The target is carbon monoxide dehydrogenase subunit G from Albimonas.

Target sequence: MEHHHKTDRVERWLDLPVPAAEVWALIGDFFRLDLWHPGVESSEKVELEGELYRHVRAKGGATFLEKLEEQGDRLQRYSIAESGLPVENYLATLTCFDREEPGATGCRVYWSASFDSESPKADEIIAGIFESGLRGLRERFGG

Starting nanobody, numbered sequentially along the chain: QVQLVESGGGLVQPGRSLRLSCAASGYTISGASMAWYRQAPGKQRELVASILSRGKILYADSVKGRFTISRDNGKNTVYLQMNSLKPEDTAVYYCNVGFGDYWGQGTQVTVSS

Here is the predicted structure of the unmutated complex.
């Protein structure tokens, strides 16, 4: 039963020439995805049955209800309660951390998701969402 | 042309019940997400109850246990049964499809002694 469906993973990252705190001040509000993701028309906080969600409308008309699973210092984990995406058991993580390699400056934004899907295009769709958001951050912060 | 028409609002005393209806035309509600929102004067619109497209039902904490959302696919209609009404439930109630895609005109509910 548990292994009849393939689990996929999408990961994307972006290095930026500013401290993690500066980037997280923008992207760390789970409920205001519209402040930084160029594909998002609106994003608002919704509280249902003691849990926190964001209701997201994309510029193309698609909508998402996403549940906040964990909010940490420079970490967000969230799942999908309602969407038109061809995924199930979706769990994503967005993090930002200062780079510590010798000679490195700035921070890294890391965005990943795991999910089950019956669609061969699911990986590309999720990757496109992440890439679009990260491209917006590059344009804003110079990465 | 999609239309959502709310009805069933009115003036009632605290502790009483009302049943709101939202009749849809030009859109088939089966398999869609449906929700009720409300907006009191001077306040932001808030989500009250929803039926998600896969059938899960979610309520705002302020109404859970008192309000019940349901739908009748044969009549293409969504309902909100509101029991044990309180003055703080006073608002214009709006029916919604797809979490913001289509809205009704609203129906006034006033709970006052």
């Amino acid at each position: 039963m548990e292994h009849h469906h393939k689990t996929d993973r999408v990961e994307r990252w972006l290095d930026l020439p500013v401290p993690a705190a500066e980037v997280w001040a923008l992207i760390g509000d789970f409920f205001r995805l519209d402040l930084w993701h160029p594909g998002v028309e609106s994003s608002e906080k919704v509280e249902l049955e003691g849990e926190l969600y964001r209701h997201v409308r994309a510029k193309g008309g698609a909508t998402f209800l996403e549940k906040l699973e964990e909010q940490g210092d420079r970490l967000q984990r969230y799942s999908i309660a309602e969407s038109g995406l061809p995924v199930e058991n979706y769990l994503a993580t967005l993090t930002c951390f200062d780079r510590e390699e010798p000679g490195a400056t700035g921070c890294r934004v890391y965005w990943s998701a795991s999910f089950d899907s019956e669609s061969p295009k699911a990986d590309e769709i999720i990757a496109g969402i992440f890439e679009s958001g990260l491209r917006g951050l590059r344009e804003r912060f110079g990465g | 042309q999609v239309q959502l028409v709310e009805s069933g609002g009115g003036l009632v005393q605290p502790g009483r019940s009302l049943r709101l209806s939202c009749a849809a035309s030009g859109y088939t509600i089966s398999g869609a997400s449906m929700a009720w929102y409300r907006q009191a004067p001077g306040k932001q619109r808030e989500l009250v109850a929803s039926i998600l497209s896969r059938g899960k039902i979610l309520y705002a904490d302020s109404v859970k246990g008192r309000f019940t959302i349901s739908r009748d696919n044969g009549k293409n209609t969504v309902y909100l049964q509101m029991n044990s009404l309180k003055p703080e439930d006073t608002a214009v109630y709006y029916c919604n499809v797809g979490f913001g895609d289509y809205w009704g005109q609203g129906t006034q509910v006033t709970v006052s002694s």

All structures and effects on binding described here are computed predictions, not measurements.

## Mutant 1: L58I

L58, in the binder's CDR2 loop, rests against target L48. Changing it to isoleucine reduces predicted binding, and the mutant has no reliable placement on the target. The two side chains match in size and are both hydrophobic, so the position of the branch probably matters.

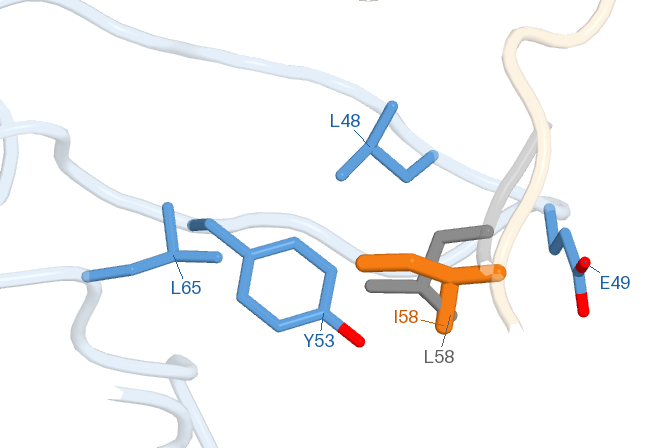
L58I near target L48, E49, Y53 and L65, with the old side chain in gray, the new one in orange and target residues in blue. Dashes in these pictures mark polar contacts in a single prediction; the text counts only contacts that most of the models share.

## Mutant 2: M34L

Leucine replaces M34, a CDR1 residue with no consistent target contact. Predicted binding is improved, and this mutant becomes the template, the design on which further changes are made. L34 also stays off the target, while binder F99 loses a backbone hydrogen bond to target H55. The contacts do not explain the gain, though this position usually faces the nanobody core and may influence how the loops sit.

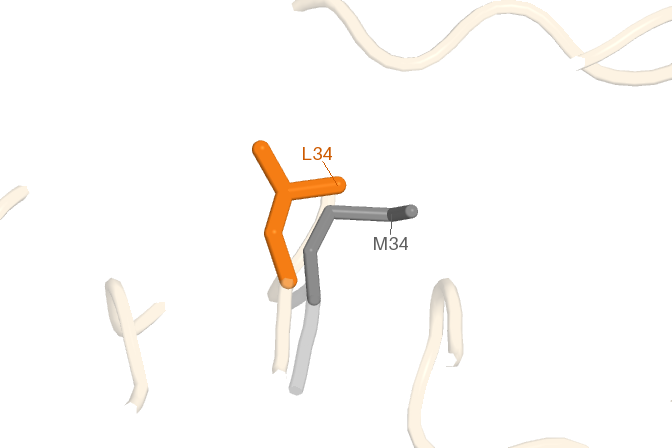
M34L, with no target residue near enough to draw.

## Mutant 3: I57T

I57 in CDR2, which only grazes target E49, becomes the smaller, polar threonine. Predicted binding is essentially unchanged, and the template keeps isoleucine. T57 makes the same marginal contact, suggesting that neither side chain contributes much directly.

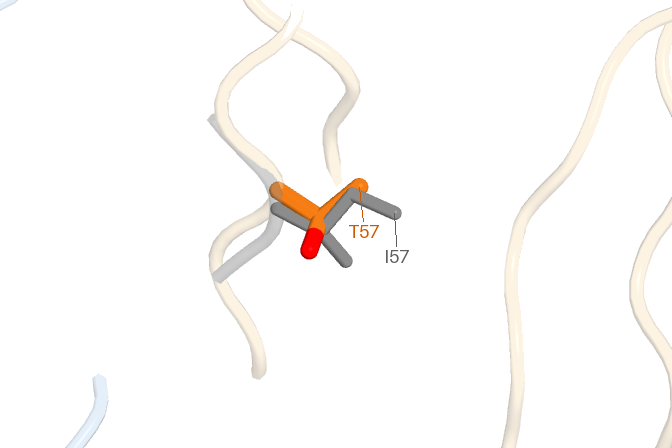
I57T, with no target residue within drawing range.

## Mutant 4: R54Y

R54 in CDR2 forms a salt bridge with target E88. Substituting tyrosine brings a large predicted loss, leaving no well-defined complex. A neutral ring cannot pair charges with glutamate, and it probably suits this acidic patch less well than a flexible, positive side chain.

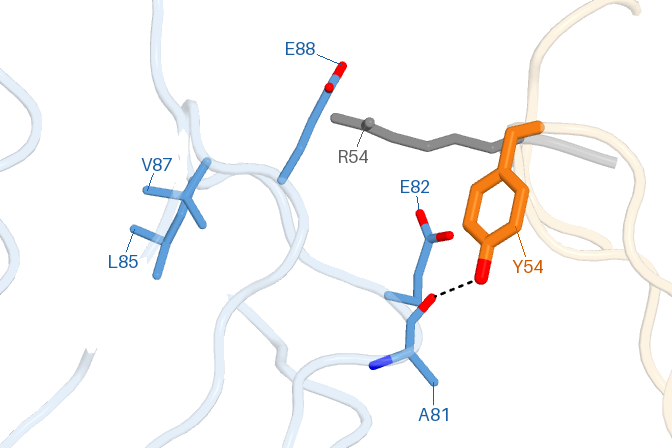
R54Y beside target A81, E82, L85, V87 and E88.

## Mutant 5: S53H

Histidine takes the place of binder S53, which hydrogen bonds to target E82 through both backbone and side chain. The modelled interaction gets weaker. The binder's position becomes uncertain, perhaps because the ring is too bulky for the space serine occupies.

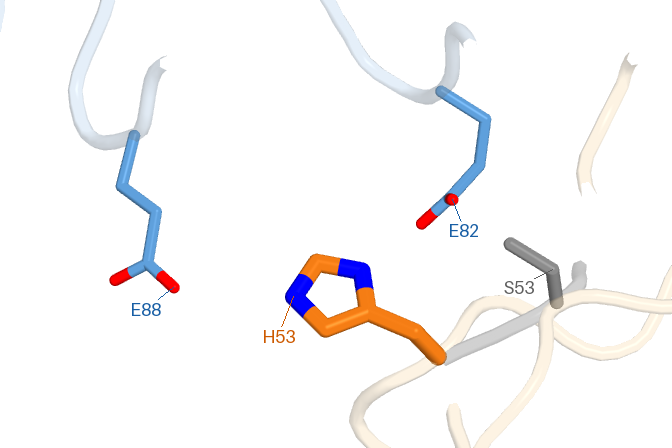
S53H with target E82 and E88.

## Mutant 6: L52Y

L52 in CDR2 lies against target A81 and is changed to tyrosine. Predicted binding is much stronger, so L52Y joins M34L in the template.

Y52 hydrogen bonds to target H55 and packs against H55, L65 and E82. Tyrosine seems to suit this mixed surface because it offers both a broad ring for packing and a polar hydroxyl. Other contacts adjust too: binder Y37 gains a hydrogen bond to target E44, and binder R54 gains packing and a backbone hydrogen bond with target E82. Binder S53 gives up its bonds to E82. The gain may therefore reflect a better fit across the site.

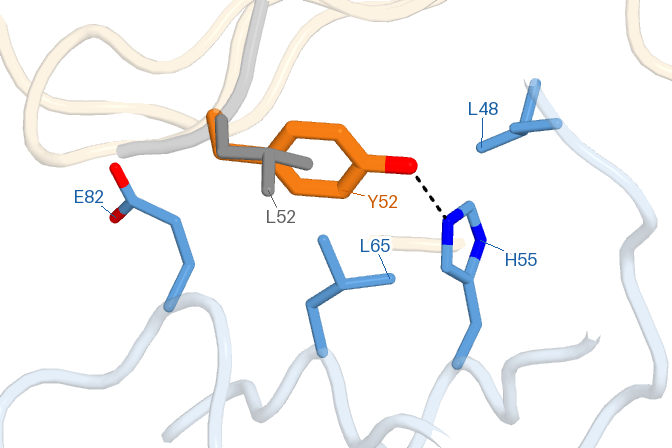
L52Y among target L48, H55, L65 and E82, with the old binder overlaid on the new pose.

## Mutant 7: I57T

Threonine again replaces binder I57, now in the template containing Y52, where isoleucine still only brushes target E49. This time predicted binding is greatly reduced. T57 keeps that faint contact, so the contacts offer no explanation. A change tolerated in one background can be costly in another.

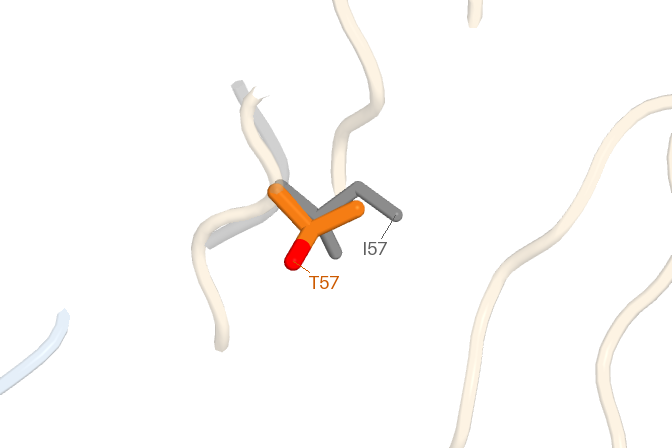
I57T in the Y52 template, with no target residue close enough to show.

## Mutant 8: L58R

Binder L58, which now packs against target L48, E49 and Y53, is changed to arginine. The result is a large predicted loss, with no dependable binding orientation. Although E49 offers an opposite charge nearby, a long, charged side chain probably fits poorly against L48 and Y53.

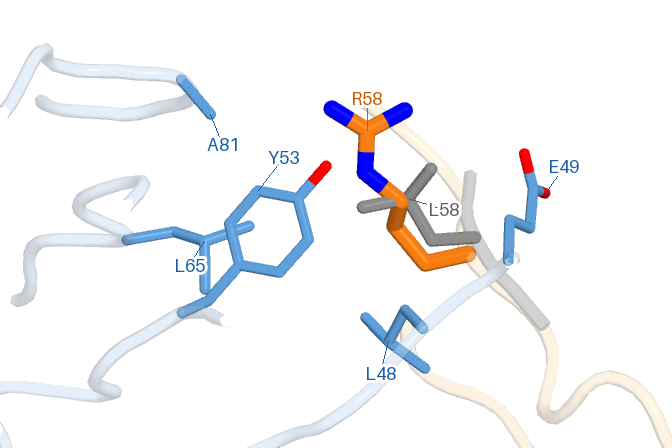
L58R near target L48, E49, Y53, L65 and A81.

## Mutant 9: G55Y

G55 in CDR2 makes only glancing contact with target E82. With tyrosine here, the modelled interaction becomes far weaker, and the binder cannot be placed with confidence. Glycine permits backbone angles that other residues disfavor, so tyrosine may distort the turn or simply crowd it.

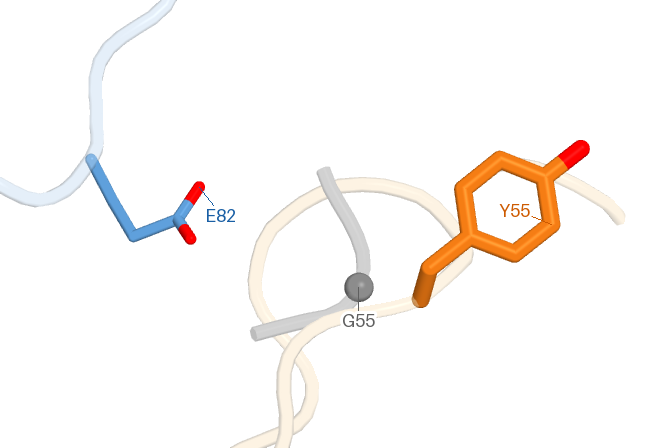
G55Y next to target E82.

## Mutant 10: Y52R

Arginine replaces binder Y52, which hydrogen bonds to target H55 and lies against H55, L65 and E82. Predicted binding falls sharply, and no convincing complex emerges. Arginine is also large and can donate hydrogen bonds, which suggests that tyrosine's advantage depends on the shape and packing of its ring.

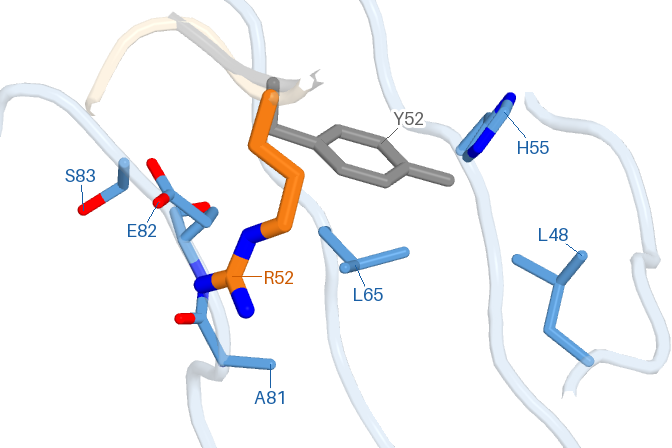
Y52R overlaid on the earlier design's pose, near target L48, H55, L65, A81, E82 and S83.

## Mutant 11: S50G

S50 in CDR2, in slight contact with target H55, becomes glycine. Predicted binding is much weaker, and the arrangement of the two proteins is unresolved. So small a contact hardly accounts for this, but glycine's flexibility may loosen the strand leading to binder Y52.

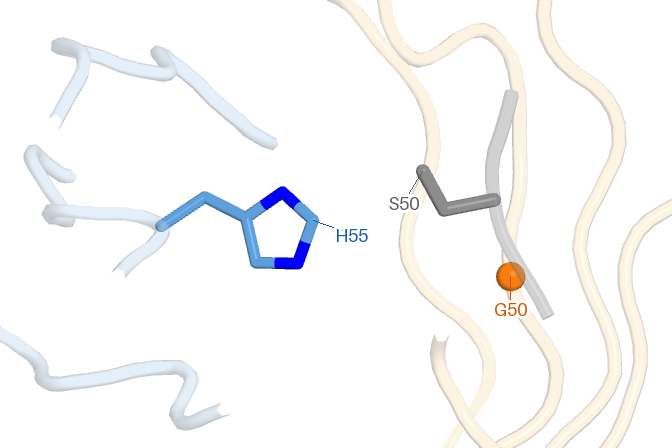
S50G beside target H55.

## Mutant 12: L58Y

Tyrosine is substituted for binder L58 at its contact with target L48, E49 and Y53. A large predicted loss follows. The binder shifts, and Y58 meets target V46 and L48. Binder L47 leaves those residues for target H55, binder Y37 loses its hydrogen bond to target E44, and binder S53 regains its bonds to target E82. The larger ring apparently finds room only by displacing other parts of the interface.

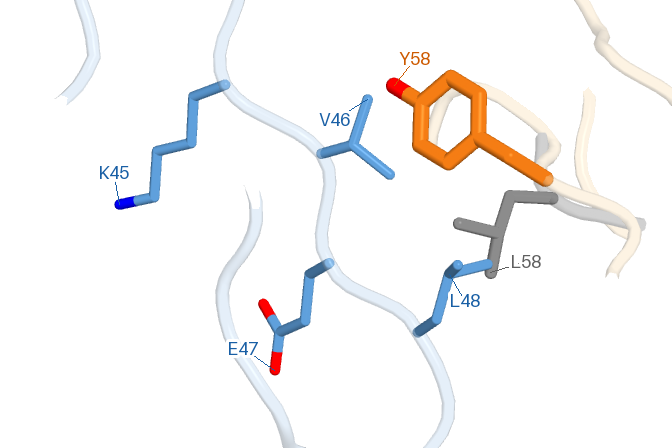
L58Y near target K45, V46, E47 and L48, with the old binder overlaid on the new pose.

## Mutant 13: F99N

F99 in CDR3 covers target H55, V56, T63 and F64, and its backbone hydrogen bonds to target R57. Changing it to asparagine greatly weakens the modelled interaction. No reliable placement is found, probably because a small polar amide cannot replace the ring's nonpolar packing.

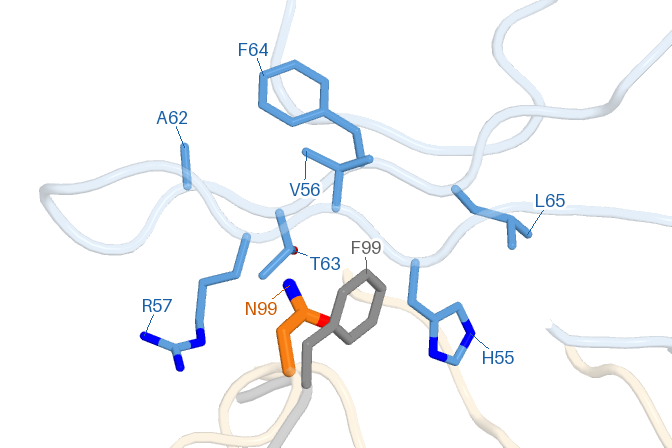
F99N overlaid on the earlier design's pose, with target residues including H55, V56, R57, T63 and F64.

## Mutant 14: L58V

Valine replaces binder L58, shortening the side chain that meets target L48, E49 and Y53. Predicted binding is severely reduced, and the complex is poorly defined. Like isoleucine, valine branches next to the backbone. Together with the arginine and tyrosine mutants, this points to a preference for leucine's particular reach and shape.

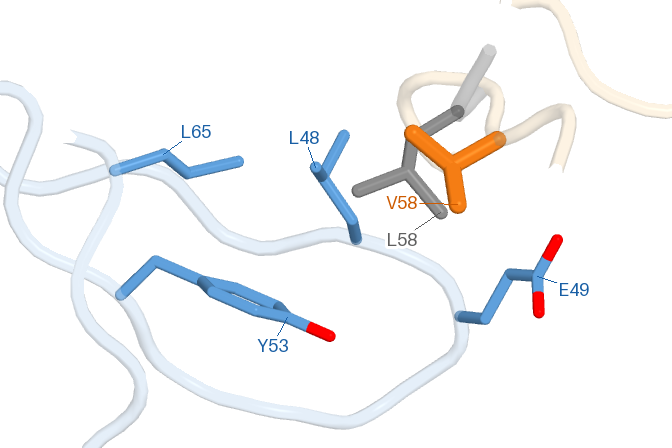
L58V with target L48, E49, Y53 and L65.

## Mutant 15: R54I

Binder R54 is changed to isoleucine. In the template it packs against target E82, bonds to it through its own backbone, and hydrogen bonds to the backbone of target S83. The predicted loss is large, with no trustworthy orientation for the mutant. Isoleucine, like tyrosine before it, presumably cannot match arginine's combination of reach, hydrogen bonding and positive charge.

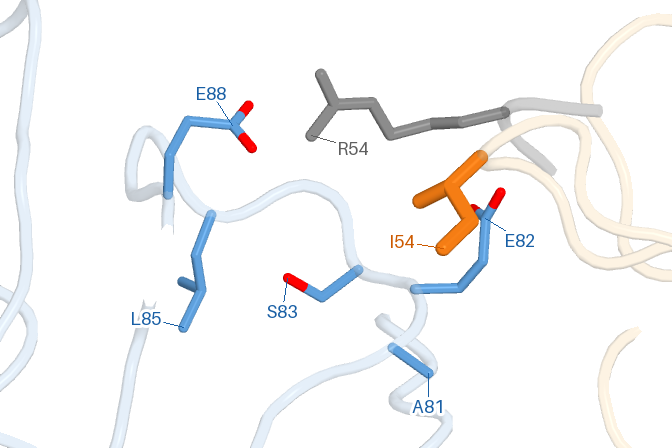
R54I overlaid on the earlier design's pose, near target A81, E82, S83, L85 and E88.

## Mutant 16: F99I

Isoleucine replaces binder F99, whose ring contacts target H55, V56, T63 and F64. Predicted binding holds about level, and the template retains phenylalanine. I99 still packs against H55 and T63 and keeps the backbone hydrogen bond to target R57, although R57 loses a backbone hydrogen bond from binder G98 and a salt bridge with binder D101. The contrast with asparagine suggests that hydrophobic bulk matters more here than aromaticity.

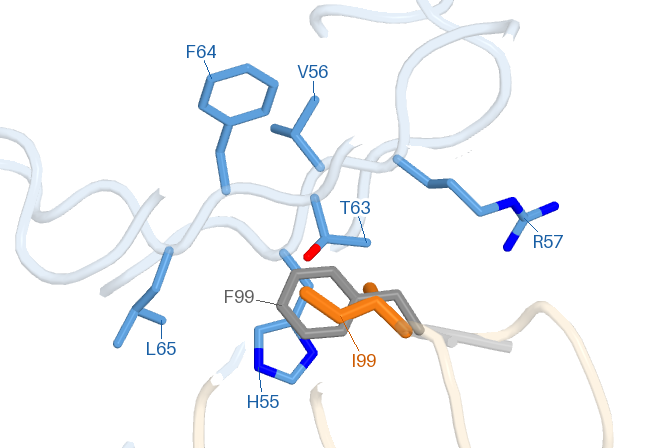
F99I among target H55, V56, R57, T63, F64 and L65.

## Mutant 17: Y59S

Y59 in CDR2, whose backbone hydrogen bonds to target E49, becomes serine. The modelled interaction gets much weaker, and the binder has no clear position on the target. Serine could make the same backbone bonds, so the ring may serve to hold this segment in place.

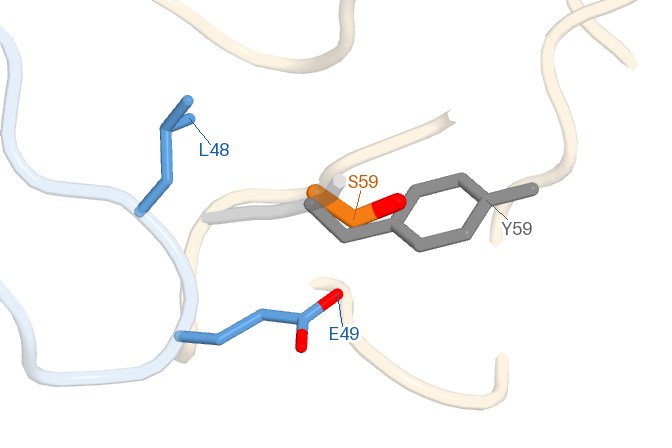
Y59S near target L48 and E49.

## What the target wants from a binder

The best design is mutant 6, carrying M34L and L52Y. Its predicted binding is much stronger than that of the starting nanobody, and its interface is modelled with moderate confidence.

Final sequence: QVQLVESGGGLVQPGRSLRLSCAASGYTISGASLAWYRQAPGKQRELVASIYSRGKILYADSVKGRFTISRDNGKNTVYLQMNSLKPEDTAVYYCNVGFGDYWGQGTQVTVSS

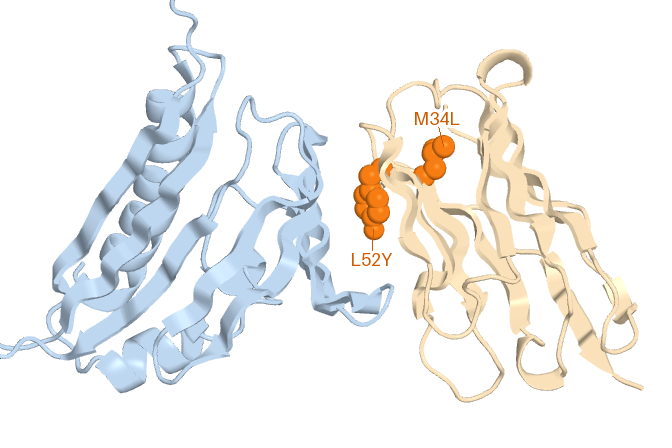
The final complex, with the target in pale blue, the binder in pale orange and the side chains changed by M34L and L52Y as orange spheres.

The predictions favor an interface built around CDR2. They call for tyrosine at binder position 52 against target H55, L65 and E82, arginine at 54 beside target E82 and S83, and leucine at 58 against target L48, E49 and Y53. In CDR3, position 99 suits a sizeable hydrophobic side chain, either phenylalanine or isoleucine. Binder framework residues Y37, L47 and K64 add contacts with target E44, L48 and E49 respectively, though alternatives there are untested.

The predictions also favor binder residues that may act through the shape of the fold: leucine at 34, serine at 50, glycine at 55, tyrosine at 59 and, alongside Y52, isoleucine at 57. They argue against bulky rings at 53 or 55, loss of the positive side chain at 54, arginine at 52, a small polar residue at 99, and even conservative replacements for leucine at 58.